The binder covers a patch of the Desulfonatronovibrio 8-oxo-dGTP diphosphatase where tryptophan-bearing strands meet the C-terminal helix, with acidic side chains nearby.

Target sequence: MEWIKVAAGIVVKESLVLIVKRPPGKTLAGFWEFPGGKAEPGESVENALKRELQEEISIKPVDFWLWTSIKKSYDHINAHVHFFIVNSFEGQVHSREKQELIWIHPADINEKDFLPADREILKKVVHIL

The starting design is a helical minibinder of 63 residues that meets this patch with its third and fourth helices: MTLDELVAEAEKHDPEEQLEMMRRFYRENKDEDPRLARRVRRHIFRFFSRNGGSFDEFLEFLQ

Structure prediction before any mutation:
Amino acid sequence: MEWIKVAAGIVVKESLVLIVKRPPGKTLAGFWEFPGGKAEPGESVENALKRELQEEISIKPVDFWLWTSIKKSYDHINAHVHFFIVNSFEGQVHSREKQELIWIHPADINEKDFLPADREILKKVVHIL
Amino acid sequence: MTLDELVAEAEKHDPEEQLEMMRRFYRENKDEDPRLARRVRRHIFRFFSRNGGSFDEFLEFLQ
């Protein structure tokens, strides 16, 4: 069974975290998630994080580190998601892909609206903000 | 003392002492300067993340 490498960024500013809404036409459209995406062939998850954050929201991570990873399966897709803490960044957050973006404290997120597989990560994030 | 100054001083010590210095600073400041304390807490969390510490161990450390 082959696992697709995915990078996700927990982008922090003060006591808030950045979340994005999955666009129409994608699997689980309408759920909120951390920004990120699939690594390309031959691309490290760290480089995928940097590329995806620049492409989606126009930022360059500066002080960031790998925290943890989870393996999840749905619709015959196997994803190994690597969560990075992004403690600082350059640039102004701006949606480049017309996604809804919000800065929010994790306690204010209705968990039913957050991507199901990532809810355990979300619960832990409140303790590091 | 600023976070940068704390980090610079802590880096002169071994990893165990660094972590204890940061925890002391967090505890001394969490009520007086919560914004600074949160930044220190994330620095401690980075230390645990990089050294294979569990999330539960991180939480217990900060009690």

All structures here are predicted, and every statement about binding is computed from their interfaces rather than measured. Each round makes substitutions in the incumbent, the best binder design so far, and is judged against it.

Round 1 changes phenylalanine 45 to leucine, in helix 3, and the variant is expected to be a weaker binder. Phe45 rests against target Trp67, Ile85 and Ile128, whereas leucine misses Ile85. Binder Arg42 also loses its packing and Ser49 its hydrogen bond, suggesting that the smaller side chain unsettles these neighbours.

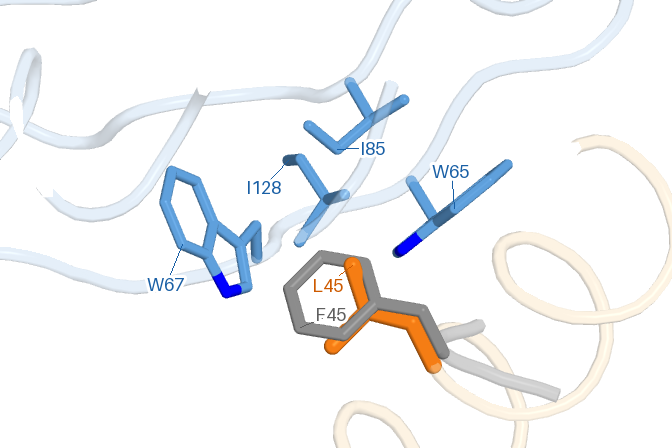
Phenylalanine 45 to leucine beside target Trp65, Trp67, Ile85 and Ile128, with the old side chain gray, the new one orange and target residues blue. The close-ups each come from a single predicted structure, whose polar contacts are dashed; some don't hold up in repeat predictions, and the text doesn't count them.

Round 2 combines arginine 42 to alanine, phenylalanine 45 to tryptophan, and phenylalanines 55 and 58 to tyrosine. A much weaker binder is expected. The original residues collectively cover target Trp67, Ile128 and their surroundings, but the variant cannot be placed reliably, and no single substitution can be blamed.

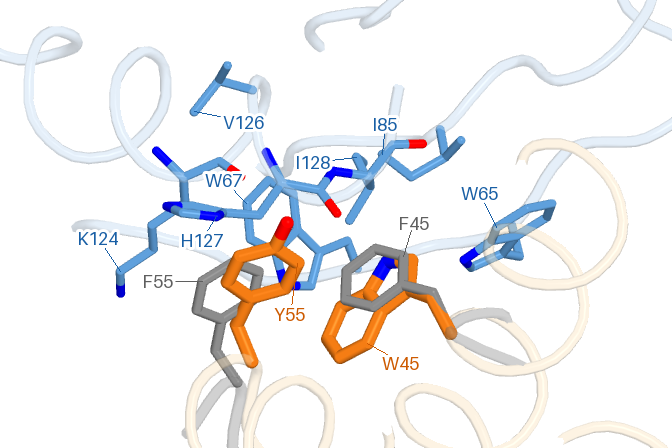
Phenylalanine 55 to tyrosine and phenylalanine 45 to tryptophan, laid onto the incumbent's pose near target Trp67, Lys124 and Ile128.

Round 3, phenylalanine 45 to isoleucine, is expected to give a weaker binder. Its position on the target is uncertain, but a beta-branched side chain may be a poor replacement for the ring against target Trp67 and Ile128.

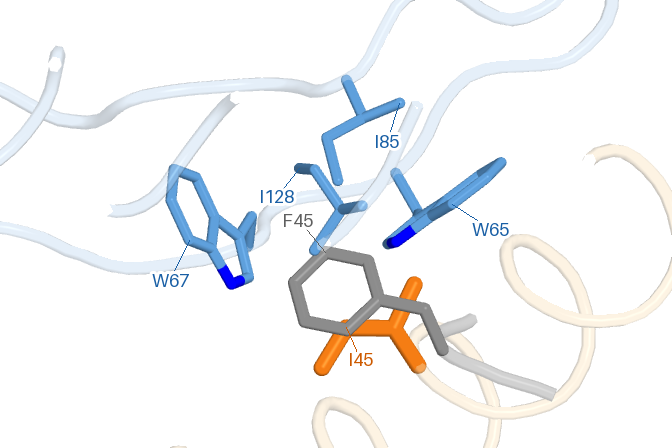
Phenylalanine 45 to isoleucine, with target Trp67, Ile85 and Ile128.

Round 4 takes phenylalanine 45 to tyrosine, arginine 50 to methionine, phenylalanine 58 to arginine and leucine 59 to proline, and the prediction is a far weaker binder. No dependable pose emerges. Charge replacing a hydrophobic contact with target Ile128 could contribute, as could proline distorting helix 4 beside target His127.

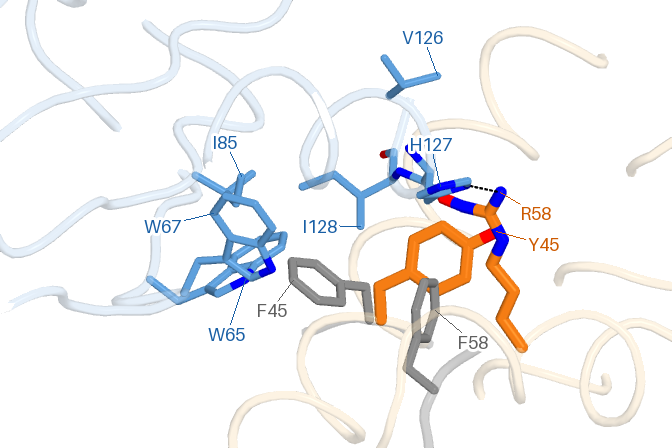
Phenylalanine 45 to tyrosine and phenylalanine 58 to arginine, with target Trp67, His127 and Ile128.

Round 5 changes arginine 42 to isoleucine, in helix 3; this is expected to be a stronger binder and becomes the incumbent. Arginine touches target Val12 and Ile128 and hydrogen-bonds to Asn87, while isoleucine lies against Trp65 and Leu129. A compact hydrophobic group appears to suit these nonpolar neighbours. Alongside it, binder Arg41 shifts a hydrogen bond from the backbone of target His127 to that of Ile128.

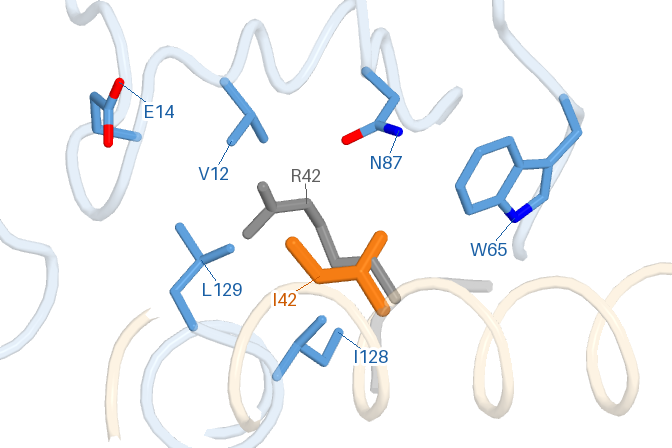
Arginine 42 to isoleucine, with target Val12, Trp65, Asn87 and Leu129.

With arginine 41 to methionine, round 6 is expected to produce a much weaker binder. Arg41 reaches from helix 3 to hydrogen-bond with the backbone of target Ile128 and Leu129, at the chain's end. Methionine offers neither charge nor a side-chain donor, which may be why the model finds no convincing placement.

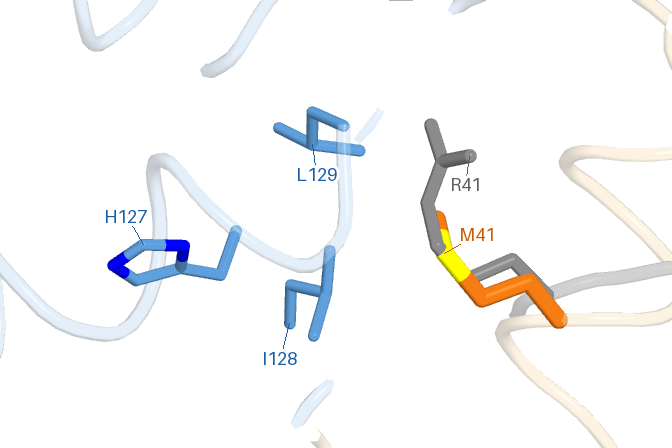
Arginine 41 to methionine, with target His127, Ile128 and Leu129.

Round 7 brings together leucine 6 to methionine, arginine 41 to lysine, phenylalanine 45 to leucine and arginine 50 to glutamate. Predicted binding is about the same, so the incumbent stays. Lys41 keeps the positive charge and bonds to the backbone of target His127, while Leu45 retains target Trp67 and Ile128 but loses Ile85. Binder Met6 and Glu50 make no lasting contact, and the individual effects cannot be separated here.

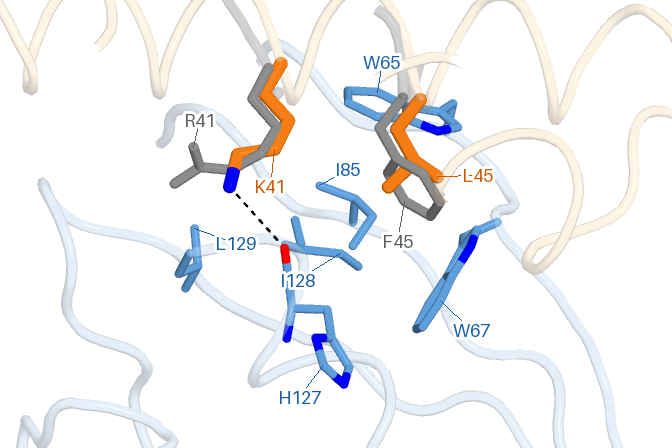
Phenylalanine 45 to leucine and arginine 41 to lysine, with target Trp67, His127 and Ile128.

Round 8 changes arginine 41 to isoleucine, isoleucine 42 to serine, arginine 46 to leucine and phenylalanine 58 to leucine, giving what is expected to be a far weaker binder. The pose is unreliable, but the new side chains cannot reproduce Arg41's backbone bonds or Arg46's salt bridge to target Asp63. Serine also offers little to target Trp65 and Leu129. Any of these losses could matter.

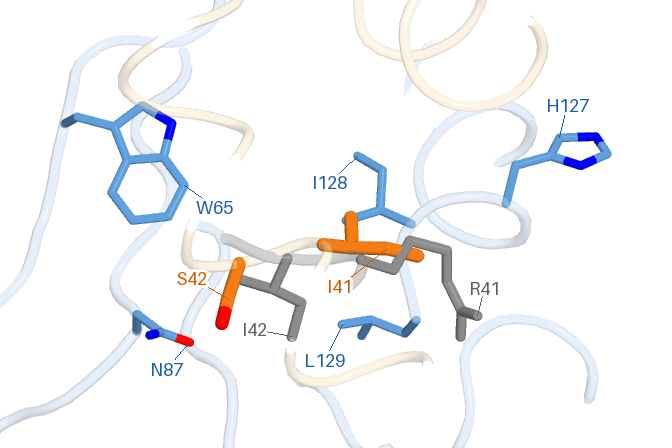
Isoleucine 42 to serine and arginine 41 to isoleucine, laid onto the incumbent's pose near target Trp65, Ile128 and Leu129.

Round 9, serine 49 to valine in helix 3, is expected to yield a stronger binder and is carried forward. A hydrogen bond to target Trp65 gives way to packing against both Trp65 and Trp67, while binder Phe45 trades target Ile85 for Trp65. Covering the indole rings seems worth more than the polar bond.

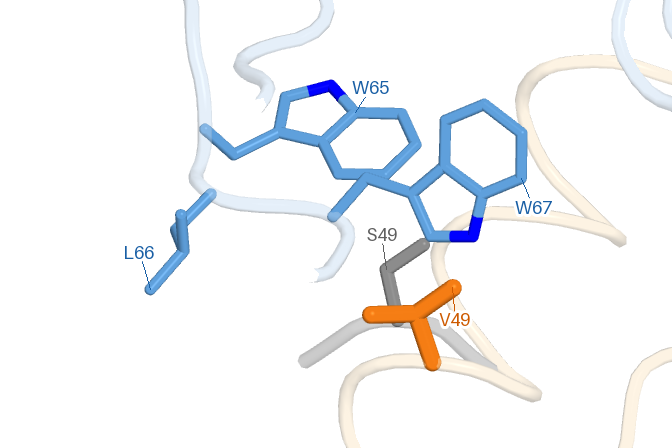
Serine 49 to valine, with target Trp65, Leu66 and Trp67.

Round 10 combines aspartate 14 to glycine, lysine 30 to leucine, histidine 43 to glutamate and phenylalanine 45 to leucine. The result is expected to be a stronger binder, and all four are kept. Leu45 touches target Trp65, Trp67 and Ile128 just as phenylalanine does, and binder Arg41 gains packing against Ile128. Binder positions 14 and 30 have no steady partner, and Glu43 sits near the like charge of target Asp63. These contacts do not explain the gain or single out a substitution.

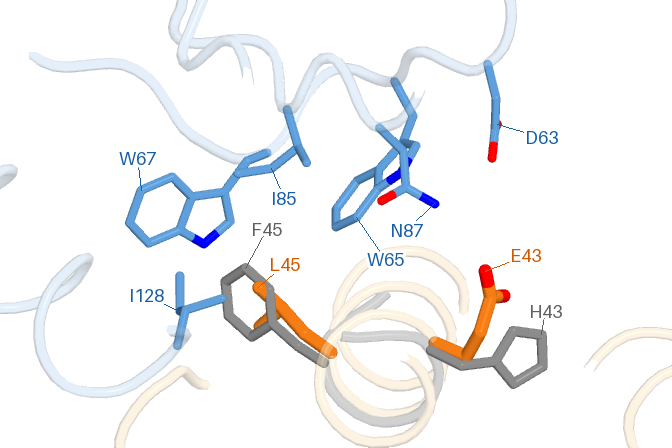
Phenylalanine 45 to leucine and histidine 43 to glutamate, with target Asp63, Trp65, Trp67 and Ile128.

Round 11 changes serine 54 to threonine, leaving expected binding essentially unchanged and the incumbent in place. Neither side chain engages the target from this loop.

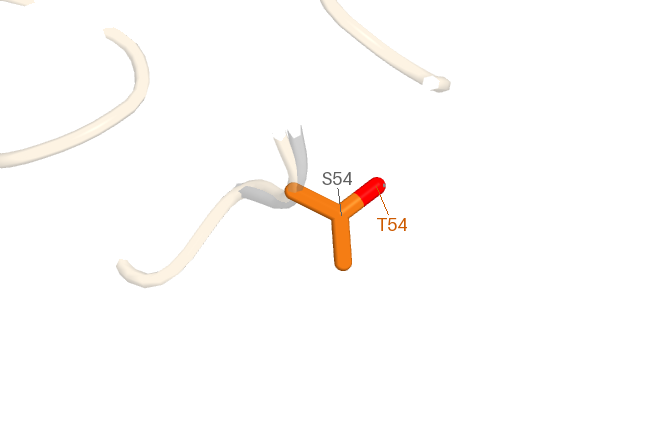
Serine 54 to threonine, with no target residue close enough to draw.

In round 12, arginine 41 to glutamine is expected to make a much weaker binder. Glutamine still touches target Ile128, but bonds to the backbone of His127 instead of Ile128 and Leu129, and binder Arg38 loses its hold on target Glu14. Hydrogen bonding alone thus seems insufficient; positive charge near the target's C-terminus may be what counts.

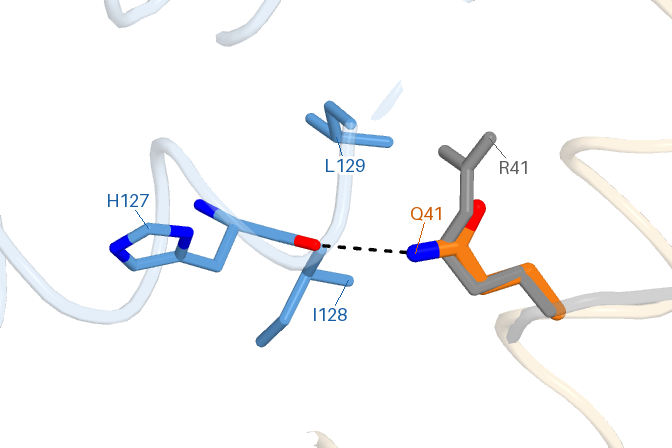
Arginine 41 to glutamine, with target His127, Ile128 and Leu129.

Round 13 takes isoleucine 42 to leucine, and a weaker binder is expected. Ile42 by now touches only target Leu129; leucine adds Ile128, as does binder Phe58. The added contacts do not account for the decline, which may reflect side-chain shape.

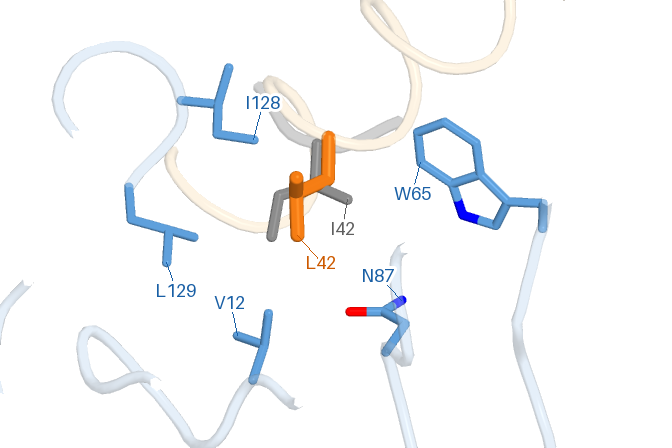
Isoleucine 42 to leucine, with target Trp65, Ile128 and Leu129.

Round 14, arginine 50 to glutamine, is expected to give a comparable binder and is not kept. Although on helix 3, neither residue contacts the target consistently.

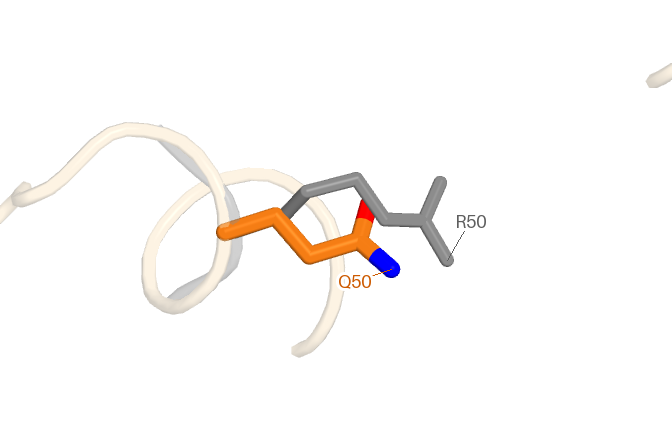
Arginine 50 to glutamine, with no target residue near enough to show.

Round 15 changes arginine 38 to isoleucine, also in helix 3; predicted binding holds level, and the incumbent remains. Isoleucine gives up the salt bridge, backbone hydrogen bond and packing with target Glu14 but still meets Ser15 and Leu129. The Glu14 interactions therefore look dispensable.

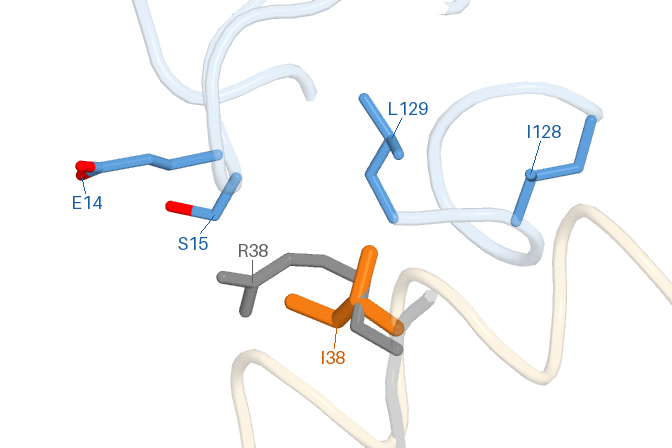
Arginine 38 to isoleucine, with target Glu14, Ser15 and Leu129.

Round 16 changes arginine 41 to lysine, which is expected to bind about as well and is not adopted. Lysine stays against target Ile128 without arginine's backbone hydrogen bonds. Set beside methionine and glutamine, this supports charge as the main requirement.

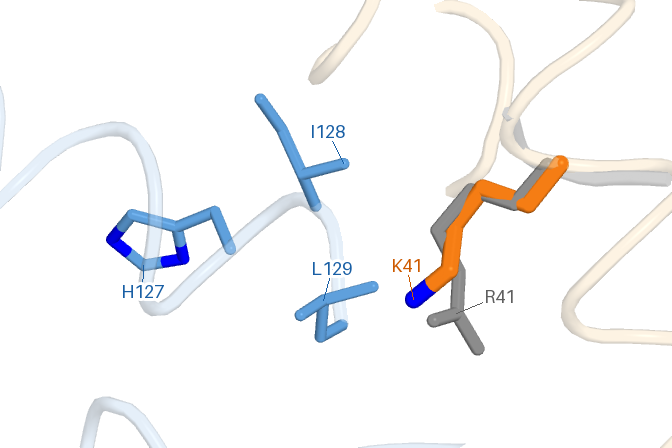
Arginine 41 to lysine, with target His127, Ile128 and Leu129.

The best design overall comes from round 10 and is expected to be a far stronger binder than the start, with a confidently modelled interface. It carries aspartate 14 to glycine, lysine 30 to leucine, arginine 42 to isoleucine, histidine 43 to glutamate, phenylalanine 45 to leucine and serine 49 to valine.

Final sequence: MTLDELVAEAEKHGPEEQLEMMRRFYRENLDEDPRLARRVRIEILRFFVRNGGSFDEFLEFLQ

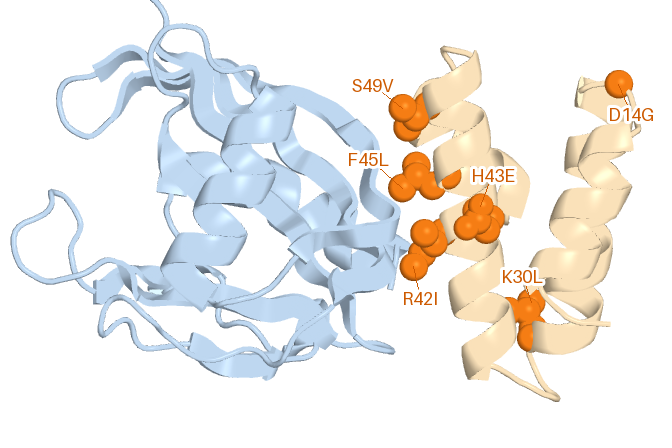
The whole final complex, with the target pale blue, the binder pale orange and side chains that differ from the start as orange spheres.

The predictions favor a binder whose third helix lays compact hydrophobic side chains across the target: Ile42 on Leu129, Val49 on Trp65 and Trp67, and Leu45 or Phe45 against both tryptophans and Ile128. Leu45 needs caution, since it is unfavorable alone in the starting design and is kept only as part of a group. They also favor arginine or lysine at binder position 41, beside the target's C-terminus. Binder Arg46 pairs with target Asp63, and binder Phe55 and Leu59 cover the target's terminal helix, though none is tested alone. Binder positions 38, 50 and 54 tolerate the single substitutions tried. The choices to avoid, on these predictions, are a neutral residue at 41, arginine or leucine at 42, isoleucine at 45, and replacing much of the hydrophobic face at once.